Interviewer: The target is the bacterial YolD-like protein: MNHTNIPRGRGMVKFSPFSAMPEQFEGINQIIQEQLKVEKPVLDEQQIEEIGRTLNEALHTKQEVNLWYYKDGCIYHEIMDIQKIDLFKKTIITTDAFRFQNKFDLDDIVDCKLHN

The starting binder is: QEEALAEILQRKPSFARQMRFTRENYPEFQGLSEAELLEPFVEEYRYRMRRQRAENGEGGGEEQERLLRLAERALRQQ

Modelled complex:
């Protein structure tokens, strides 16, 4: 039924602003983040192939994607432009909404869908 | 009052789309205006600027720094 690789509950997916918490609140943030952490999703071969096709389509058509990626026990969700796909190194280069480049290991990508 | 925020949204269509997406898809942000979302977005902008400088040195980023200053001014005007 669900075609998403994301664990249930929108509280399990974070928008990036939470990554900017000041250092002086680190103790409280650590407790909250431990309660929100999830295991890295395990993708089957079909899911991995679908992500690869979507990334490739976005690259060649210059369409934005919704990217879900795993980092430090959390799944994040961002709008990205795909700049480069390196299948040998298993990495991608993206540009985020703030115009900064990001590098991701393909193994850390949980889901990818074209953004309309 | 809203001049700096309006300028950011006009000059950064992907930024405006990310704000709209956030309000539409995340309950914790659903009731917030663009003005109320500005503070967390400015904080994220600062974080990404610091990260880029740590990874790539201080070269480049003058446009991003100027836009960050504009966003910070907009935040103070609220």
């Amino acid at each position: 039924m669900n075609h998403t690789n994301i664990p249930r509950g929108r509280g399990m997916v974070k928008f990036s602003p939470f990554s900017a918490m000041p250092e002086q609140f680190e103790g409280i943030n650590q407790i909250i983040q431990e309660q929100l952490k999830v295991e890295k999703p395990v993708l089957d071969e079909q899911q991995i192939e679908e992500i690869g096709r979507t990334l490739n389509e976005a690259l060649h058509t210059k369409q934005e994607v919704n990217l879900w990626y795993y980092k430090d026990g959390c799944i994040y969700h961002e709008i990205m432009d795909i700049q480069k796909i390196d299948l040998f190194k298993k990495t991608i280069i993206t540009t985020d909404a703030f115009r900064f480049q990001n590098k991701f290991d393909l193994d850390d990508i949980v889901d990818c869908k074209l953004h309309n | 009052q809203e001049e700096a925020l309006a300028e950011i949204l006009q000059r950064k269509p992907s930024f405006a789309r990310q704000m709209r997406f956030t309000r539409e898809n995340y309950p914790e942000f659903q009731g917030l205006s663009e003005a109320e979302l500005l503070e967390p977005f400015v904080e994220e902008y600062r974080y990404r600027m610091r990260r880029q400088r740590a990874e790539n040195g201080e070269g480049g980023g003058e446009e991003q720094e100027r836009l960050l200053r504009l966003a910070e001014r907009a935040l103070r005007q609220q």

Designer: All structures and binding effects here come from computation rather than measurement.

Interviewer: What about isoleucine in place of binder Phe41, which touches target Phe15 and Phe98, and glutamine in place of Glu63, which grazes target Arg99?

Designer: The pair is computed to be neutral, so the starting binder remains the current lead. Ile41 meets target Phe18 and Phe98, and Gln63 hydrogen-bonds to target Arg99. Position 41 apparently needs no ring.

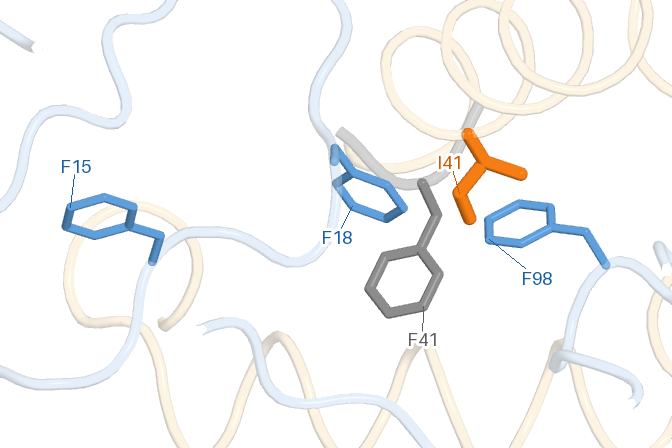
Isoleucine in place of Phe41 near target Phe18 and Phe98, with the old side chain gray, the new orange and target residues blue. The close-ups each come from a single predicted structure, whose polar contacts are dashed; the text counts only contacts that most of the models share.

Interviewer: And tyrosine, leucine, serine and isoleucine in place of Gln18, Arg51, Gln52 and Glu63, respectively?

Designer: The first two originals hydrogen-bond to the target's Ile79 backbone and Asn102, while Gln52 touches target Phe100. This variant is expected to hurt. No reliable complex emerges, perhaps because polar contacts are lost.

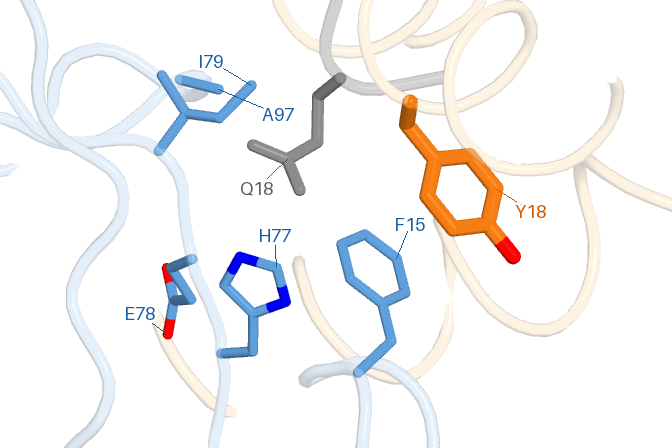
Tyrosine in place of Gln18, overlaid on the earlier pose near target Ile79 and Ala97.

Interviewer: Threonine in place of Glu24, with isoleucine in place of Glu44?

Designer: Glu24 has no steady partner, but Glu44 touches target Pro17 and Phe98 and hydrogen-bonds to Ser19. The change is computed to be unfavorable, with uncertain docking. Losing Glu44 seems the likelier cause.

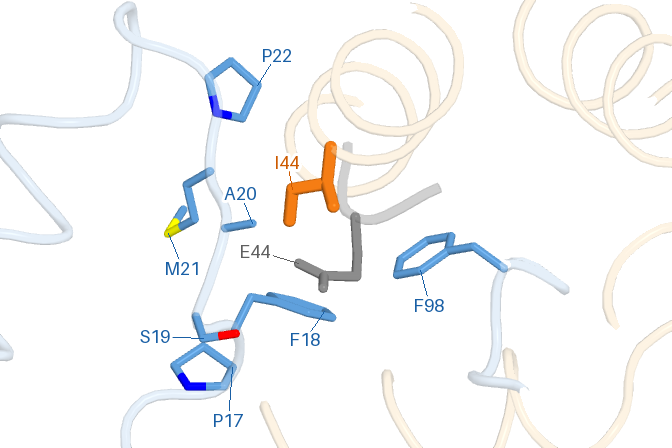
Isoleucine in place of Glu44, near target Pro17, Ser19 and Phe98.

Interviewer: What of serine and histidine in place of Tyr26 and Gln64, which touch target Val13 and Phe100?

Designer: Little change is expected. Ser26 grazes target Phe15, while His64 keeps target Phe100 and adds Arg99, suggesting some tolerance at both positions.

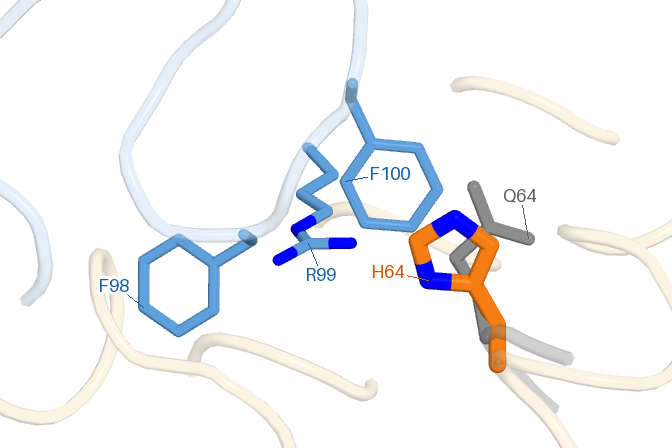
Histidine in place of Gln64, near target Arg99 and Phe100.

Interviewer: Aspartate and valine in place of Phe41 and Gln52, which both rest against target phenylalanines?

Designer: Together they are expected to hurt. The binder finds no dependable position, plausibly because a charge is costly among aromatic rings.

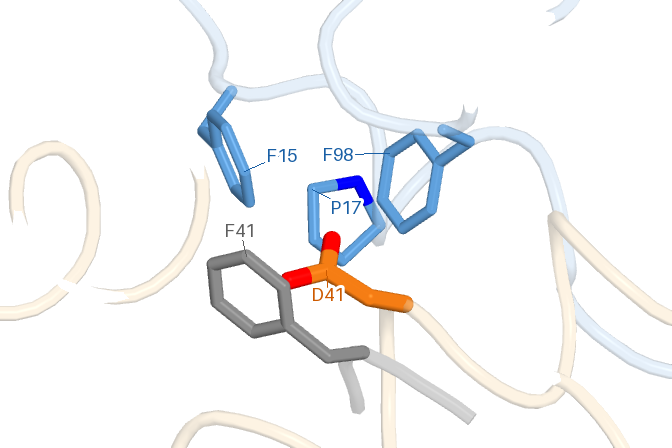
Aspartate in place of Phe41, overlaid on the earlier pose near target Phe15 and Phe98.

Interviewer: How about aspartates in place of binder Phe15 and Asn25, histidine in place of Phe41 and glycine in place of Glu63?

Designer: Both original phenylalanines touch target Phe98. The variant is computed to be unfavorable. Its contacts are uncertain, but polar groups probably cover that ring poorly.

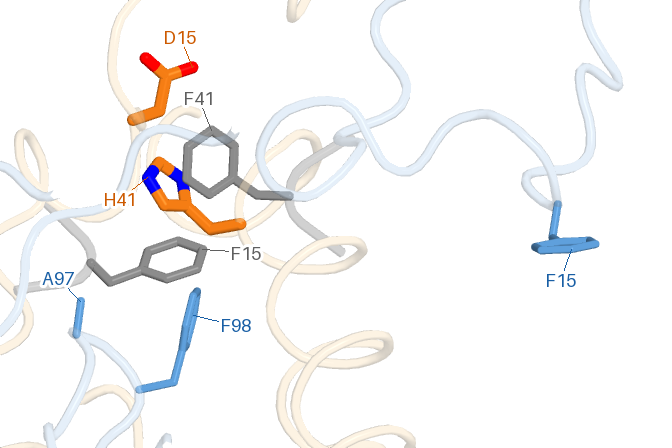
Histidine and aspartate in place of binder Phe41 and Phe15, near target Phe98.

Interviewer: Tryptophan, isoleucine, leucine and glutamine in place of Lys12, Thr22, Glu43 and Tyr47?

Designer: Lys12 lies against the target's like-charged Arg99, Thr22 grazes target Phe15, and the others adjoin target Ala20. The computed effect is neutral. Trp12 hydrogen-bonds to the target's Ala97 backbone and touches Phe98 and Arg99. Ile22 meets target Pro17 and Phe18, Leu43 target Pro22, and Gln47 target Ser19. Why these contacts bring no gain is unclear.

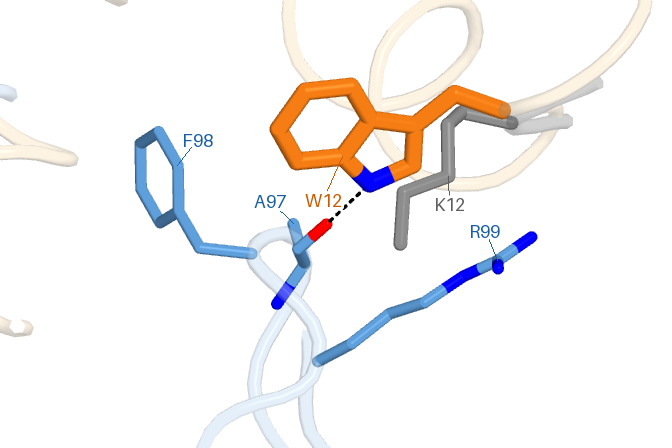
Tryptophan in place of Lys12 near target Ala97, Phe98 and Arg99, with the old binder overlaid on the new pose.

Interviewer: What about tyrosine, threonine, valine and serine in place of Ser14, Phe21, Tyr26 and Glu44?

Designer: Ser14 and Glu44 hydrogen-bond to the target's Ala97 backbone and Ser19, and Phe21 covers target His77 and Ile79. The set is expected to hurt. Docking becomes unreliable, possibly again through losing Glu44.

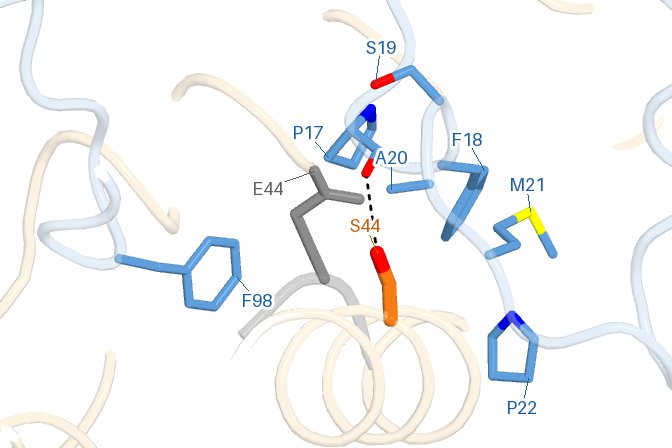
Serine in place of Glu44, near target Pro17, Ser19 and Phe98.

Interviewer: Histidine, arginine, glutamate and serine in place of binder Phe15, Phe21, Pro40 and Arg51?

Designer: The originals adjoin target Phe98, Ile79, Pro17 and Asn102, respectively. Replacing them is computed to be unfavorable. No clear arrangement emerges, perhaps because two hydrophobic contacts turn polar.

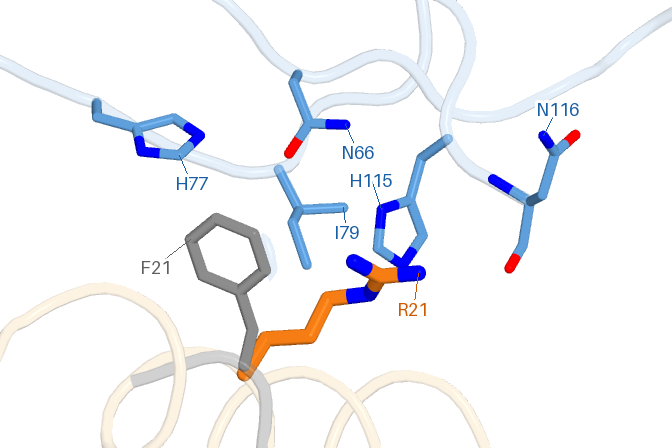
Arginine in place of Phe21, overlaid on the earlier pose near target His77 and Ile79.

Interviewer: And phenylalanine and asparagine in place of Lys12 and Glu43, those neighbors of target Arg99 and Ala20?

Designer: They are expected to make little difference, so the current lead is unchanged. Phe12 brushes target Arg99, and Asn43 skims target Gln24 and Phe25. Relieving the charge repulsion seems insufficient.

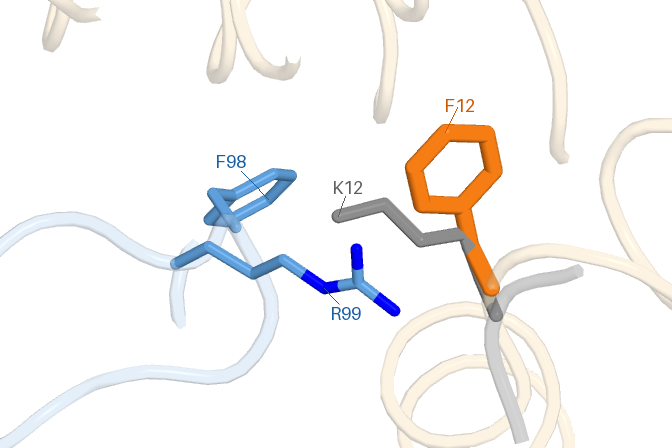
Phenylalanine in place of Lys12, near target Phe98 and Arg99.

Interviewer: Arginine, isoleucine, asparagine and arginine in place of Lys12, Glu44, Glu63 and Gln64?

Designer: Glu44 bonds to target Ser19, and the rest border target Arg99 or Phe100. This is expected to hurt, leaving the placement uncertain. Losing Glu44 or adding positive charge near target Arg99 could be responsible.

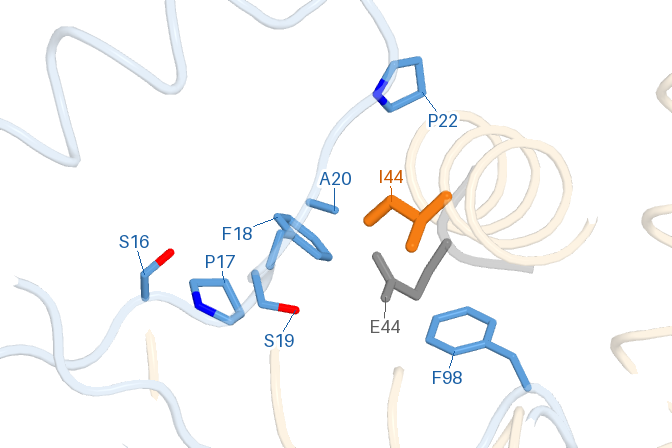
Isoleucine in place of Glu44, near target Ser19 and Phe98.

Interviewer: What of tyrosine, arginine, threonine and leucine in place of Ser14, Gln18, Pro40 and Glu43?

Designer: The first two originals hydrogen-bond to target backbone, while the others make only glancing contact. The variant is computed to be unfavorable, without a trustworthy complex. Tyrosine at 14 and arginine at 18 may be too bulky to fit.

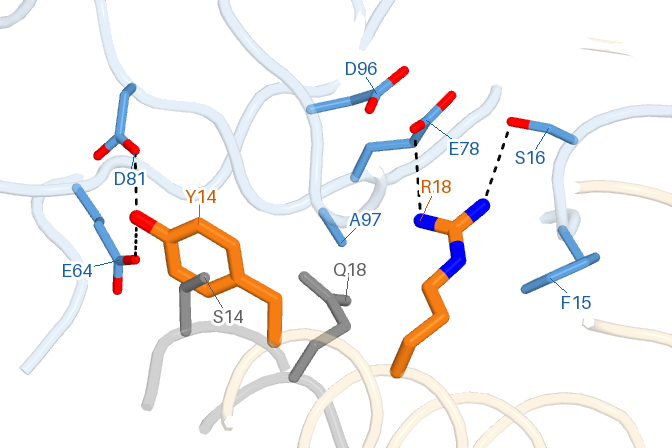
Arginine and tyrosine in place of Gln18 and Ser14, near target Glu78, Asp96 and Ala97.

Interviewer: Methionine, aspartate, tryptophan and aspartate in place of Tyr47, Met49, Gln52 and Gln64?

Designer: Tyr47 touches target Ala20, and the others surround target Phe100. These replacements are expected to hurt. The new contacts are unresolved, but carboxylates probably suit that ring poorly.

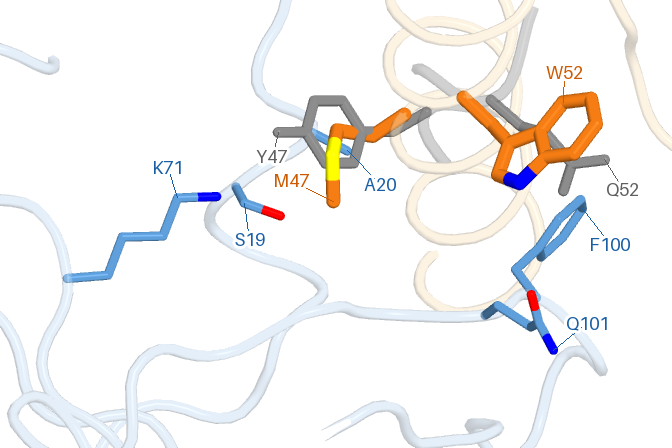
Methionine and tryptophan in place of Tyr47 and Gln52, overlaid on the earlier pose near target Ala20 and Phe100.

Interviewer: And methionine, aspartate, isoleucine and methionine in place of Arg17, Glu24, Asn25 and Arg48?

Designer: Arg17 forms a salt bridge with target Glu64, and Arg48 with target Glu78 and Asp96. The middle two lack steady partners. The result is computed to be unfavorable, with doubtful docking, likely because those bridges disappear.

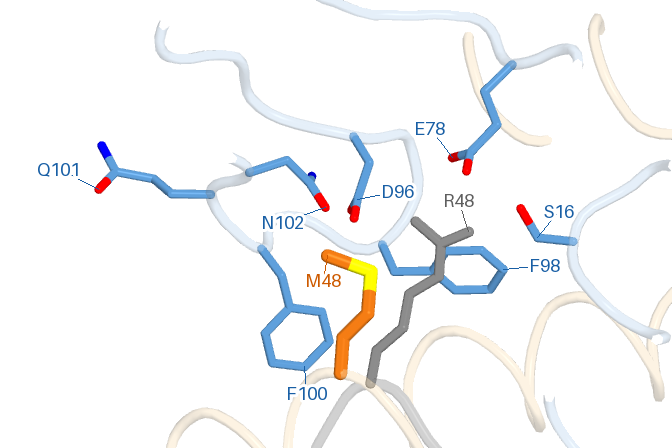
Methionine in place of Arg48, overlaid on the earlier pose near target Glu78 and Asp96.

Interviewer: Leucines in place of Ser14 and Phe21, threonine in place of Asn25 and arginine in place of Tyr47?

Designer: Ser14 contacts target Ala97, Phe21 target His77 and Ile79, and Tyr47 target Ala20. The combination is expected to help greatly and becomes the current lead. In the binder's second helix, Leu14 nestles against target Ile79, Asp96 and Ala97, Leu21 spans the target strand from His77 to Ile79, and Thr25 brushes target His77. Arg47 has no steady partner. Better hydrophobic fit is plausible, though no replacement is isolated.

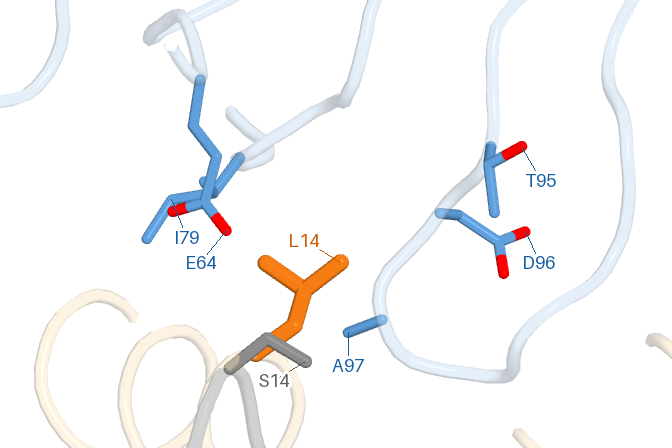
Leucine in place of Ser14, near target Ile79, Asp96 and Ala97.

Interviewer: From there, methionine, asparagine, phenylalanine and valine in place of binder Phe15, Arg17, Pro40 and Met49?

Designer: Pro40 has no steady contact, and the others meet target Phe98, Glu64 and Phe100. This is computed to be strongly unfavorable. Those partners remain, and Phe40 reaches target Phe25 and Ile28, but the binder shifts: its Tyr45 loses a hydrogen bond to the backbone of target Phe98, and its Leu67 loses contact with that residue. That, and the Glu64 salt bridge becoming a hydrogen bond, may explain it.

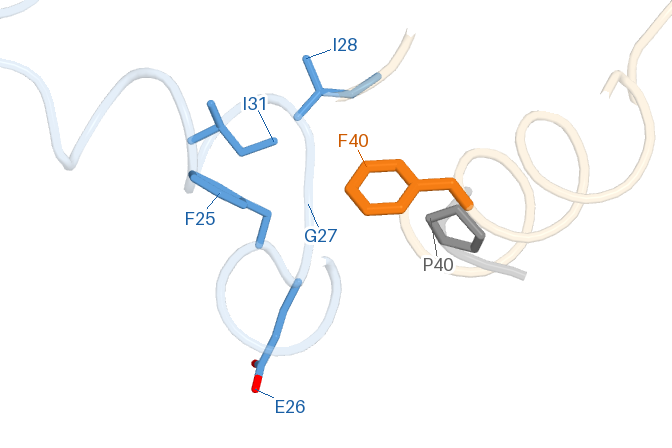
Phenylalanine in place of Pro40 near target Phe25 and Ile28, with the old binder overlaid on the new pose.

Interviewer: Arginine and isoleucine in place of Leu14 and Gln18, which both contact target Ile79 and Ala97?

Designer: The pair is expected to hurt. Arg14 pairs with target Glu64 but approaches the target's positive Arg99. Ile18 touches target Ile79 and Ala97 without glutamine's hydrogen bond. Either drawback could contribute.

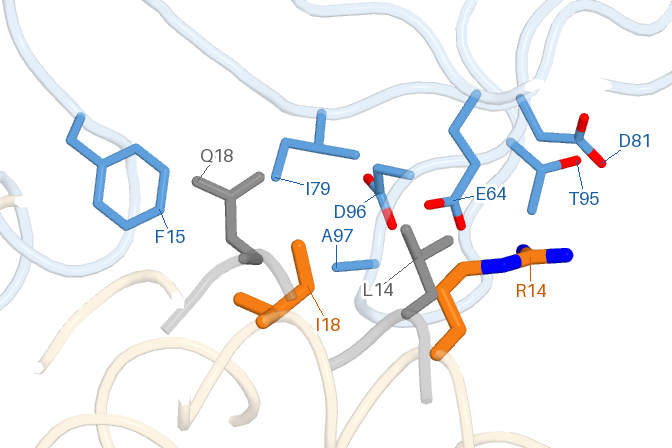
Arginine and isoleucine in place of Leu14 and Gln18, near target Glu64, Ile79 and Ala97.

Interviewer: Glycine in place of Glu43, with leucine in place of Tyr45?

Designer: In the third helix, Glu43 grazes target Ala20, while Tyr45 touches target Phe98 and Phe100 and hydrogen-bonds to the former's backbone. The variant is computed to be strongly favorable and becomes the current lead. Leu45 keeps target Phe98, and Gly43 skims target Phe25 through Gly27. The binder shifts, so Thr25 hydrogen-bonds to target His77 and Tyr26 meets target Ile32. Smaller side chains may together permit this repositioning.

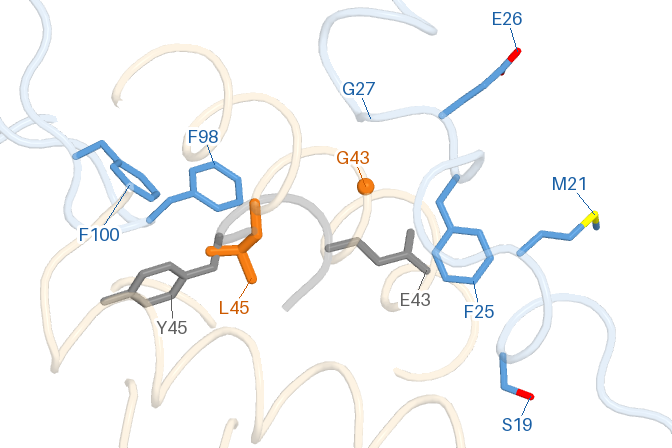
Leucine and glycine in place of Tyr45 and Glu43, near target Phe25, Gly27 and Phe98.

Interviewer: Which design is best overall?

Designer: The one carrying Leu14, Leu21, Thr25, Gly43, Leu45 and Arg47, predicted to be far better than the start: QEEALAEILQRKPLFARQMRLTRETYPEFQGLSEAELLEPFVGELRRRMRRQRAENGEGGGEEQERLLRLAERALRQQ

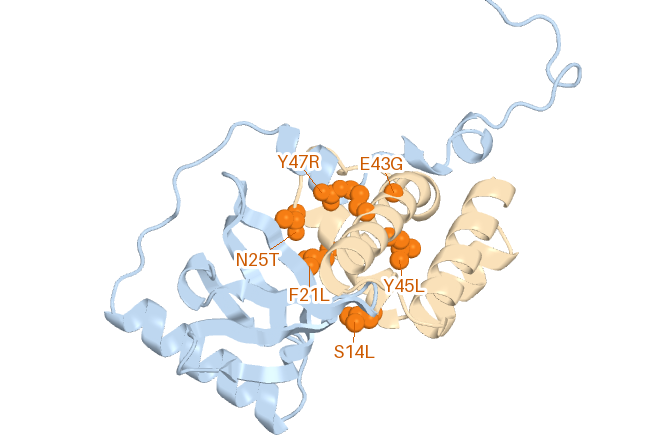
The final complex, with the target pale blue, the binder pale orange and side chains differing from the start as orange spheres.

Interviewer: What does this target want from a binder?

Designer: The predictions favor leucines at binder positions 14 and 21 against target Ile79, with Gln18 and Thr25 hydrogen-bonding to that strand. They favor hydrophobic residues at 15, 41, 45 and 67 around target Phe98, and Met49 and Gln52 against target Phe100. They also favor keeping Arg17 and Arg48 opposite the target's acids, and Glu44, which ends up bonding to the backbone of target Ile28 and Asn29. Glycine at 43 may leave useful room.

They disfavor new charges against the aromatic patch and the loss of those salt bridges or of Gln18 and Glu44. Since the replacements all come in groups, each single-position preference remains an inference.